# Side-chain changes in a minibinder against lactoylglutathione lyase

The site considered here on lactoylglutathione lyase poses a problem of mixed chemistry. Its strands and helices place aromatic and aliphatic side chains beside acids, amides and an arginine, so a binder must cover a surface whose parts differ greatly in how readily they give up water. The binder is a 65-residue design with three helices.

Target sequence: MTTDISTYRFNHTMIRVKDPQASLKFYEEILGMKLLNKIDFPNGKFTLYFLGYVRDDVIPESDEEKINYVFSREAVLELTHNWGTESDSNFEYHHGNKEPRGFGHLAISVDNIEAACKRFEDKEIKFIKKLTDGTMKNIAFITDPDGYWVEIIQTGIKDLNT

Starting design: SRKFRPLSAEEAEEFVEWLVEHFGQNFGPMVLLAYLYAKRLFRGEEIDDYEEAAADILQDWLEGR

Backbone model:
């Protein structure tokens, strides 16, 4: 029995979110991801949301096919919502960028970082570091509704040829 | 191919608690499928075309209760 490491993929990262309605607005409307699958666990009082970018494919309709789709691809973001956190004004998840530090950030590559950051400013997205701030003029950091950092970078790859 | 009986609402609740205890909400594809199978069994549906690893998880819970 053998394994081929060339088949390995970085499938997903999970973060916990206080208010999934706010998080979905941020990742879907602002960052353009699609909700690939949503699974409720009413008896456990939590919900899992799987997000990712969709290019030419159609998200499968059946529950089993959605699971296979989500776990057979790259770059899935999983949001975990424990029910009730959204209505608890004193509740916050730790974003990792204050002591004790741990998790740092997610990163999203965009086609034109100047235009993307302008769009984010127009939509009143919170910045940790604007493109024009500091010495690093080629990156920016925004936050999602929970304060998780999202690094914005520009890649030279504008299109993936088939 | 194995067959599973219908589950009660109480059993479906116990299964989710068992999954959280064992996997801590860190659910991979086979755990998620096992949960979907349990939901179908609670609704009185059959699971005939199943993934073996997911069925093993559900069966392990049933046998270890």
């Amino acid at each position: 029995m053998t394994t081929d490491i060339s088949t390995y993929r970085f499938n997903h990262t999970m973060i916990r979110v206080k208010d999934p309605q706010a998080s979905l607005k941020f990742y879907e409307e602002i960052l353009g991801m699609k909700l690939l699958n949503k699974i409720d666990f009413p008896n456990g009082k939590f919900t899992l949301y799987f997000l990712g970018y969709v290019r030419d494919d159609v998200i499968p309709e059946s529950d089993e096919e959605k699971i296979n789709y989500v776990f057979s691809r790259e770059a899935v973001l999983e949001l975990t919502h424990n029910w009730g956190t959204e209505s608890d004004s004193n509740f916050e998840y730790h974003h990792g960028n204050k002591e004790p530090r741990g998790f740092g950030h997610l990163a999203i590559s965009v086609d034109n970082i100047e235009a993307a950051c302008k769009r984010f400013e127009d939509k009143e997205i919170k910045f940790i570091k604007k493109l024009t701030d500091g010495t690093m003029k080629n990156i920016a950091f925004i936050t999602d509704p929970d304060g998780y950092w999202v690094e914005i970078i520009q890649t030279g790859i504008k299109d993936l040829n088939t | 191919s194995r067959k599973f009986r219908p589950l009660s609402a109480e059993e479906a609740e116990e299964f989710v608690e068992w999954l959280v205890e064992h996997f801590g909400q860190n659910f991979g594809p086979m755990v998620l499928l096992a949960y979907l199978y349990a939901k179908r069994l609670f609704r009185g549906e059959e699971i005939d075309d199943y993934e073996e690893a997911a069925a093993d998880i559900l069966q392990d819970w049933l046998e270890g209760r």

All structures and outcomes described here come from computation, with none measured by experiment. Each candidate is made from, and compared with, the best design so far, called the baseline.

## Leu36→Pro

The Leu36→Pro variant is predicted to bind the target far worse than the starting design. Leu36, in the binder's second helix, rests against the target's Asp63 and Ile67, whereas the proline variant cannot be placed reliably on the target. Proline lacks a backbone amide hydrogen and probably disrupts the helix as well as removing the leucine's packing. Leu36 stays.

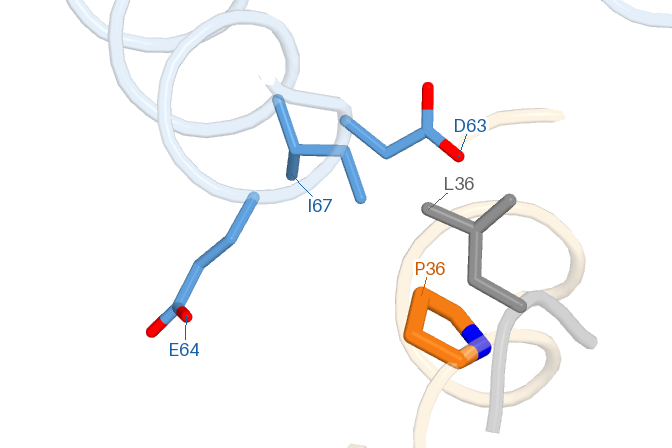
Leu36→Pro beside target Asp63, Glu64 and Ile67, with the old side chain in gray, the new one in orange and target residues in blue. Dashes in these pictures mark polar contacts in a single prediction; the text follows the consensus of the predictions, so the two can differ.

## Leu33→Lys

For Leu33→Lys, the computed verdict is that the change stabilizes binding. Leu33, in the second helix, lies against the target's Glu64 and Ile67. Lysine keeps that packing and adds a salt bridge to Glu64 and a hydrogen bond to the target's Asn68. Its methylene chain appears to stand in for leucine while its charged tip satisfies the polar neighbours. This candidate becomes the baseline.

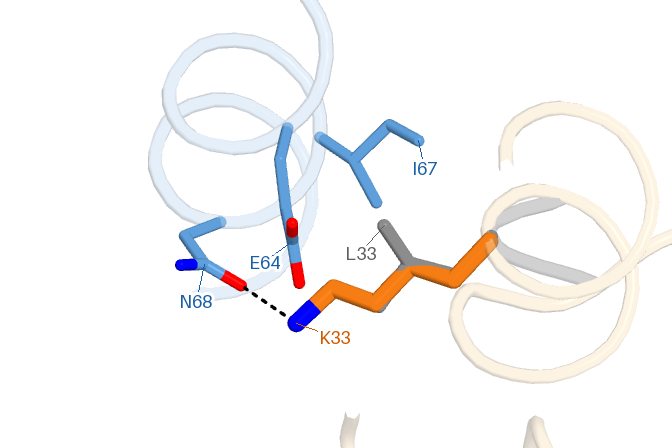
Leu33→Lys with target Glu64, Ile67 and Asn68.

## Pro29→Tyr

In predicted binding, the Pro29→Tyr variant is impaired. Pro29 sits near the start of the second helix, against the target's Phe71, and tyrosine reaches Ile67 as well. Other contacts shift: binder Gln25 gains a hydrogen bond to target Arg16, but binder Tyr35 and Tyr37 lose theirs to the target's Asp40 backbone and Glu64, respectively. Replacing proline may alter how the helix is seated, and the change is dropped.

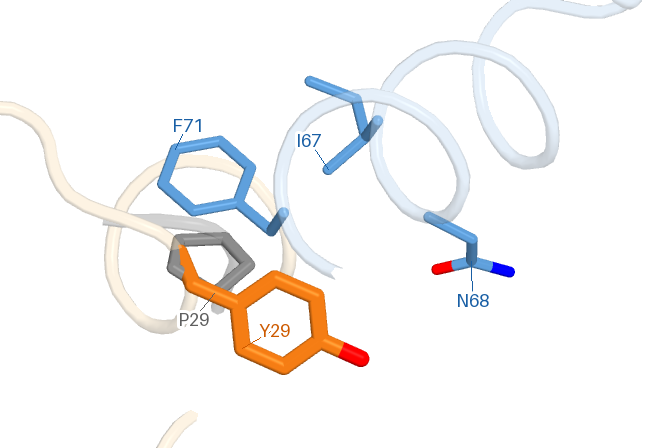
Pro29→Tyr with target Ile67, Asn68 and Phe71.

## Ala12→Leu

The Ala12→Leu variant is predicted to bind the target better. Alanine and leucine alike only graze the target's Asn43 from the first helix, although elsewhere binder Gln25 gains a hydrogen bond to target Arg16. Any benefit is therefore probably indirect, perhaps arising from packing within the binder. Leu12 joins Lys33 in the baseline.

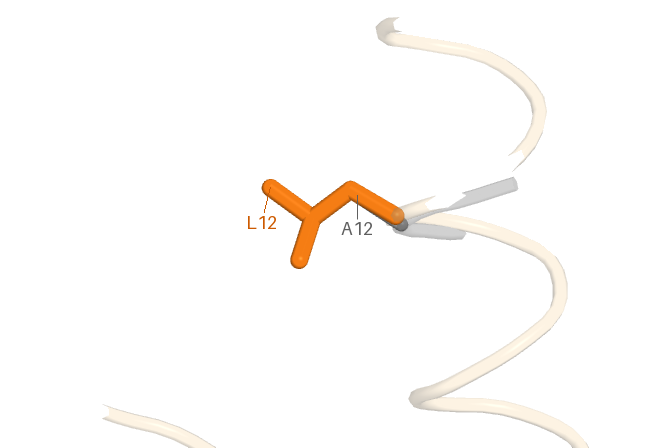
Ala12→Leu, with no target residue near enough to be drawn.

## Pro29→Arg

The change Pro29→Arg is computed to be strongly destabilizing for binding. Where proline meets the target's Phe71 in the baseline, the arginine variant yields no dependable model of the complex. A plausible reading is that it both removes proline's backbone constraint and brings a flexible, charged group to a nonpolar patch. Proline is retained.

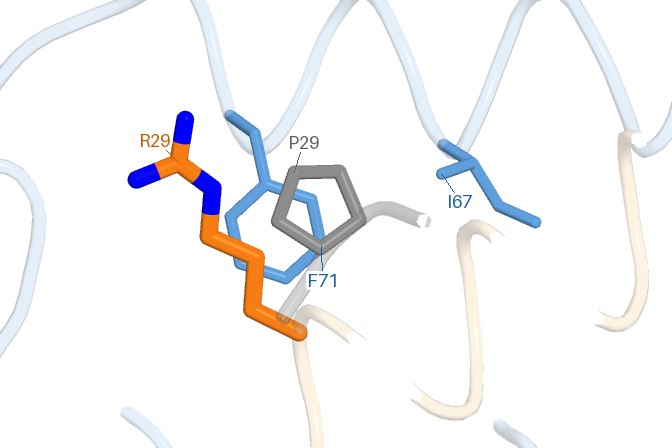
Pro29→Arg with target Ile67 and Phe71.

## His22→Lys and Trp61→Phe

In terms of modelled binding, the variant with His22→Lys and Trp61→Phe is improved. Position 22 lies in the first helix and position 61 in the third, and neither touches the target consistently before or after. The contacts do not explain the gain, nor can it be assigned to either change alone. Both pass into the baseline.

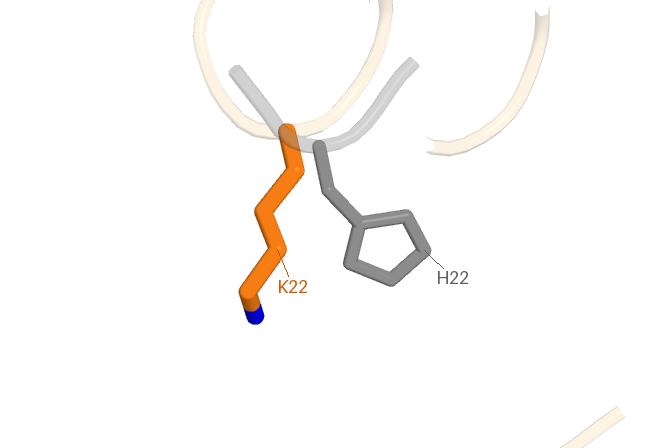
His22→Lys, with no target residue within drawing range.

## Glu13→Leu and Leu32→Asn

The variant combining Glu13→Leu and Leu32→Asn is expected to bind far worse, and no credible bound arrangement emerges. In the baseline, Glu13 of the first helix touches the target's Asn43, while Leu32 of the second nestles among the target's Ile39, Phe41, Phe50, Ile67 and Phe71. Burying a polar amide in that hydrophobic pocket seems the likelier cause, although this candidate does not separate the changes. Neither is kept.

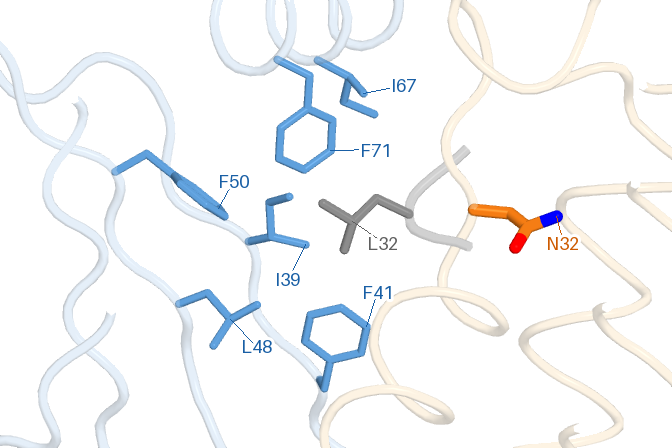
Leu32→Asn among target Ile39, Phe41, Leu48, Phe50, Ile67 and Phe71.

## Tyr35→Val

For Tyr35→Val, the prediction is a large destabilization of binding. From the second helix, Tyr35 covers the target's Ile39 and Phe41 and forms a hydrogen bond with the backbone of Asp40. Valine keeps only the Phe41 contact, and near the target's Asn43, binder Val16 loses its packing while Glu13 gains a backbone hydrogen bond. Tyrosine seems to suit this strand because it offers both a flat ring and a well-placed hydroxyl, and it stays.

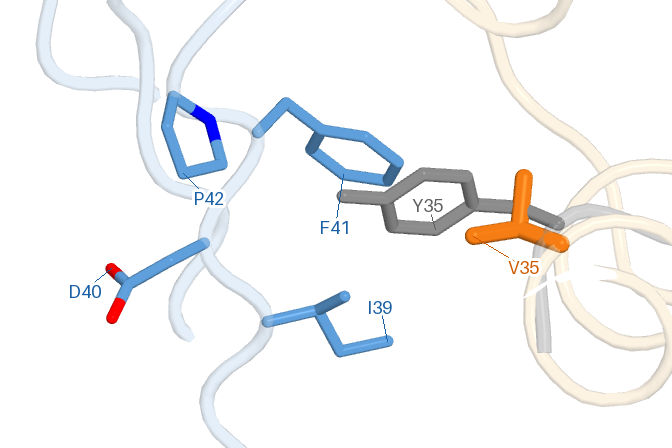
Tyr35→Val with target Ile39, Asp40, Phe41 and Pro42.

## Glu51→Gln

As far as computed binding goes, the Glu51→Gln variant is essentially unchanged. Glu51, in a binder loop, holds its negative charge near the target's Glu64. Glutamine removes that pairing of like charges but only brushes Glu64 and Asn68. The repulsion presumably costs little, perhaps because water screens it, and the baseline keeps Glu51.

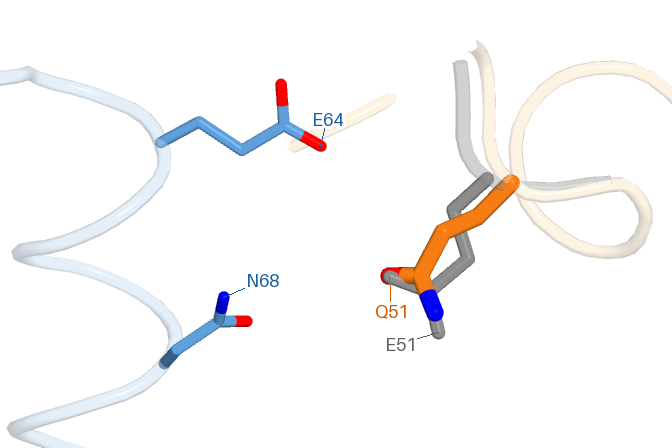
Glu51→Gln with target Glu64 and Asn68.

## Leu32→Phe

The Leu32→Phe variant is predicted to bind much worse. Phenylalanine touches all of leucine's partners in the hydrophobic pocket, and the target's Leu48 too. Elsewhere, binder Arg40 gains a salt bridge to target Glu64, but binder Tyr37 no longer packs there and Gln25 loses its hydrogen bond to target Arg16. The ring may fit the pocket poorly and displace the surrounding interface, so touching more of the pocket need not help. Leu32 remains.

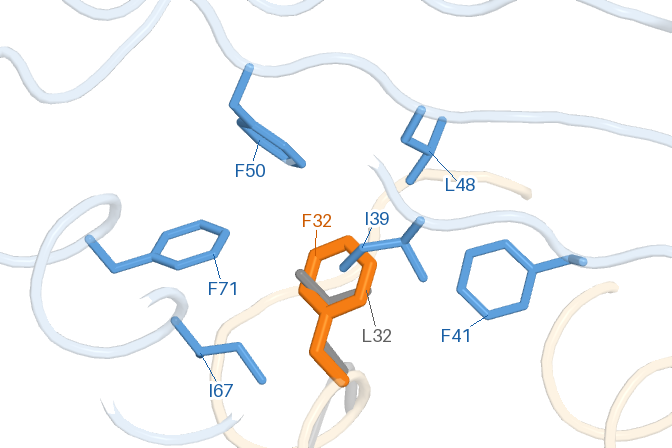
Leu32→Phe among target Ile39, Phe41, Leu48, Phe50, Ile67 and Phe71.

## Leu36→Phe

The modelled verdict on Leu36→Phe is that it destabilizes binding. In the current baseline, Leu36 contacts the target's Asp63, Glu64 and Ile67. Phenylalanine exchanges Glu64 for Ile39, and binder Leu32, a helical turn away, loses touch with the target's Phe50. The extra bulk may keep Leu32 from settling fully into its pocket. The change is set aside.

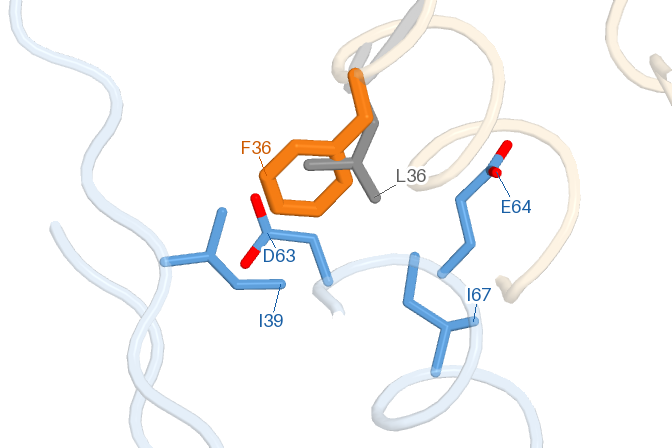
Leu36→Phe with target Ile39, Asp63, Glu64 and Ile67.

## Glu13→Asn

Predicted binding is about the same for the Glu13→Asn variant. Asparagine preserves this first-helix position's packing against the target's Asn43 and adds a hydrogen bond to it. That bond may merely replace one made with water, leaving little net benefit. The baseline keeps Glu13.

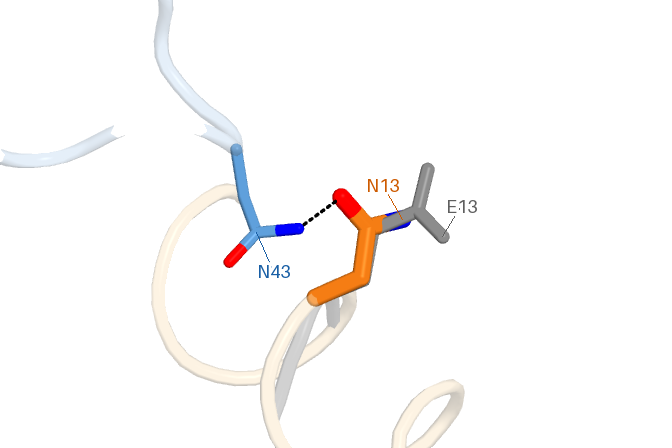
Glu13→Asn with target Asn43.

## Phe27→Tyr and Leu36→Tyr

The variant carrying Phe27→Tyr and Leu36→Tyr is computed to bind the target worse. At loop position 27, either ring lies against the target's Phe41 and Phe46. Tyr36 trades target Glu64 for Ile39, while binder Val20 and Tyr37 lose their packing against Phe46 and Glu64, respectively. The resemblance to Leu36→Phe suggests that a ring at position 36 contributes, but the effect of Tyr27 is unresolved. Neither change is carried forward.

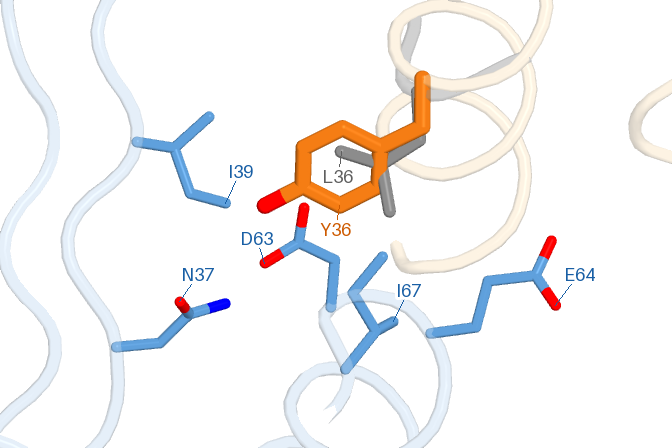
Leu36→Tyr with target Asn37, Ile39, Asp63, Glu64 and Ile67.

## Tyr35→Trp and Tyr37→Gly

Together, Tyr35→Trp and Tyr37→Gly are predicted to be strongly destabilizing for binding. Tryptophan, like valine, retains the target's Phe41 but loses Ile39 and the bond to the Asp40 backbone. Glycine gives up Tyr37's packing and hydrogen bond with target Glu64, and may loosen the second helix. Binder Lys33 also loses its salt bridge, although Phe27 newly reaches target Leu48. Either change could account for the result, and both tyrosines stay.

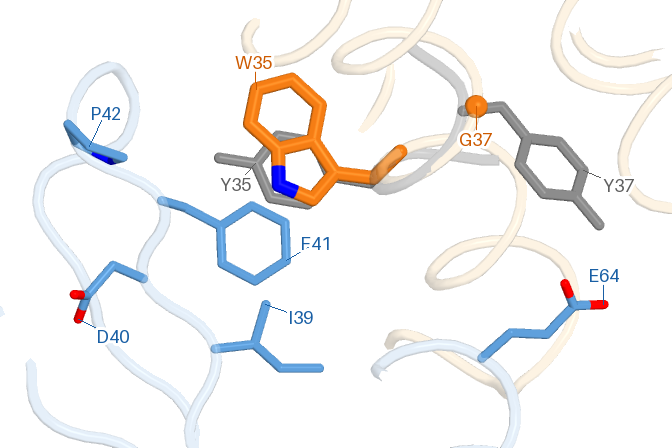
Tyr35→Trp and Tyr37→Gly with target Ile39, Asp40, Phe41, Pro42 and Glu64.

## Pro29→Ala

With respect to binding, the Pro29→Ala variant is expected to be impaired. Alanine still touches the target's Phe71, so the contacts offer no explanation. Since a small replacement loses ground as the larger ones do, proline's constrained backbone may matter at the start of this helix. The baseline is unaltered.

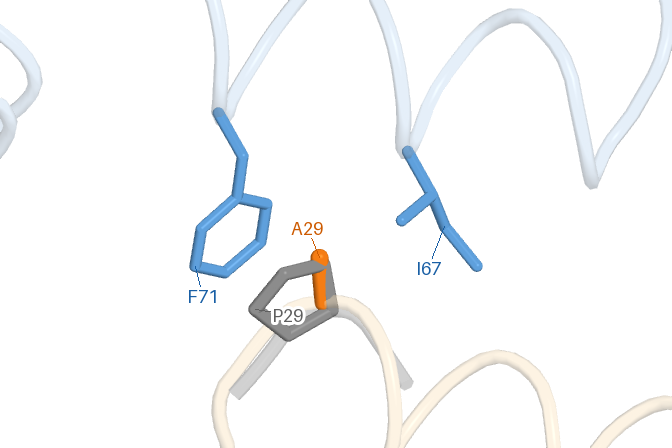
Pro29→Ala with target Ile67 and Phe71.

## Pro29→Ile and Glu51→Arg

The variant with Pro29→Ile and Glu51→Arg is predicted to bind far worse. Isoleucine contacts the target's Ile67 as well as Phe71. Arginine removes the like charge near target Glu64 but finds no lasting partner, and binder Tyr37 stops packing against Glu64. The result agrees with the other replacements of Pro29, although Arg51 may share responsibility. Neither change is adopted.

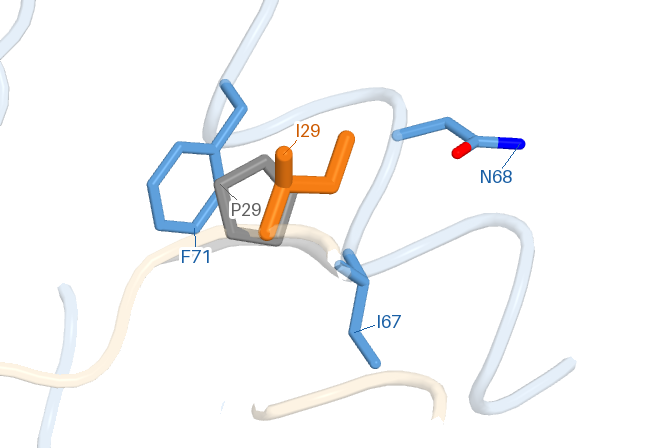
Pro29→Ile with target Ile67, Asn68 and Phe71.

## The resulting design

The best design overall carries Ala12→Leu, His22→Lys, Leu33→Lys and Trp61→Phe. It is predicted to bind far better than the starting design, and its interface is modelled with confidence.

Final sequence: SRKFRPLSAEELEEFVEWLVEKFGQNFGPMVLKAYLYAKRLFRGEEIDDYEEAAADILQDFLEGR

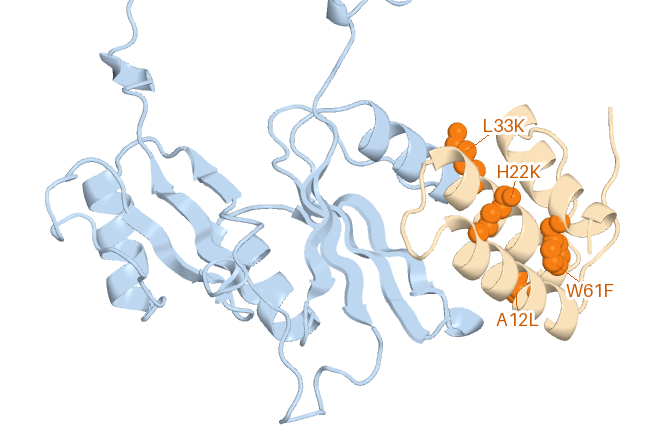
The whole final complex, with the target in pale blue, the binder in pale orange and the side chains that differ from the start as orange spheres.

## What the target asks of a binder

The predictions favor an interface carried by the binder's second helix. Position 32 calls for a medium-sized aliphatic side chain, leucine, in the pocket formed by the target's Ile39, Phe41, Phe50, Ile67 and Phe71. Around it, the preferred residues are proline at 29, leucine at 36 and tyrosine at 35, which both covers a target strand and bonds to its backbone. At the polar margin, Lys33 combines packing with a charge complementary to the target's Glu64, which binder Tyr37 also engages.

In the modelled complex, the binder's loop supports this helix, with Phe27 against the target's Phe41 and Phe46, and Gln25 bonded to Arg16 and Asn82. The first helix adds Glu13 and Val16 against target Asn43, and Val20 against Phe46. Leu12 and the pairing of Lys22 with Phe61 are favored despite making little or no direct contact, while Asn13 and Gln51 are tolerated without gain.

The predictions disfavor replacing Pro29 or Tyr35, placing proline at 36, and enlarging Leu32 or Leu36 to an aromatic ring. A polar side chain at 32 is probably also best avoided. On this surface, they favor preserving the fit of the hydrophobic centre and seeking gains at its polar edge and in the rest of the binder.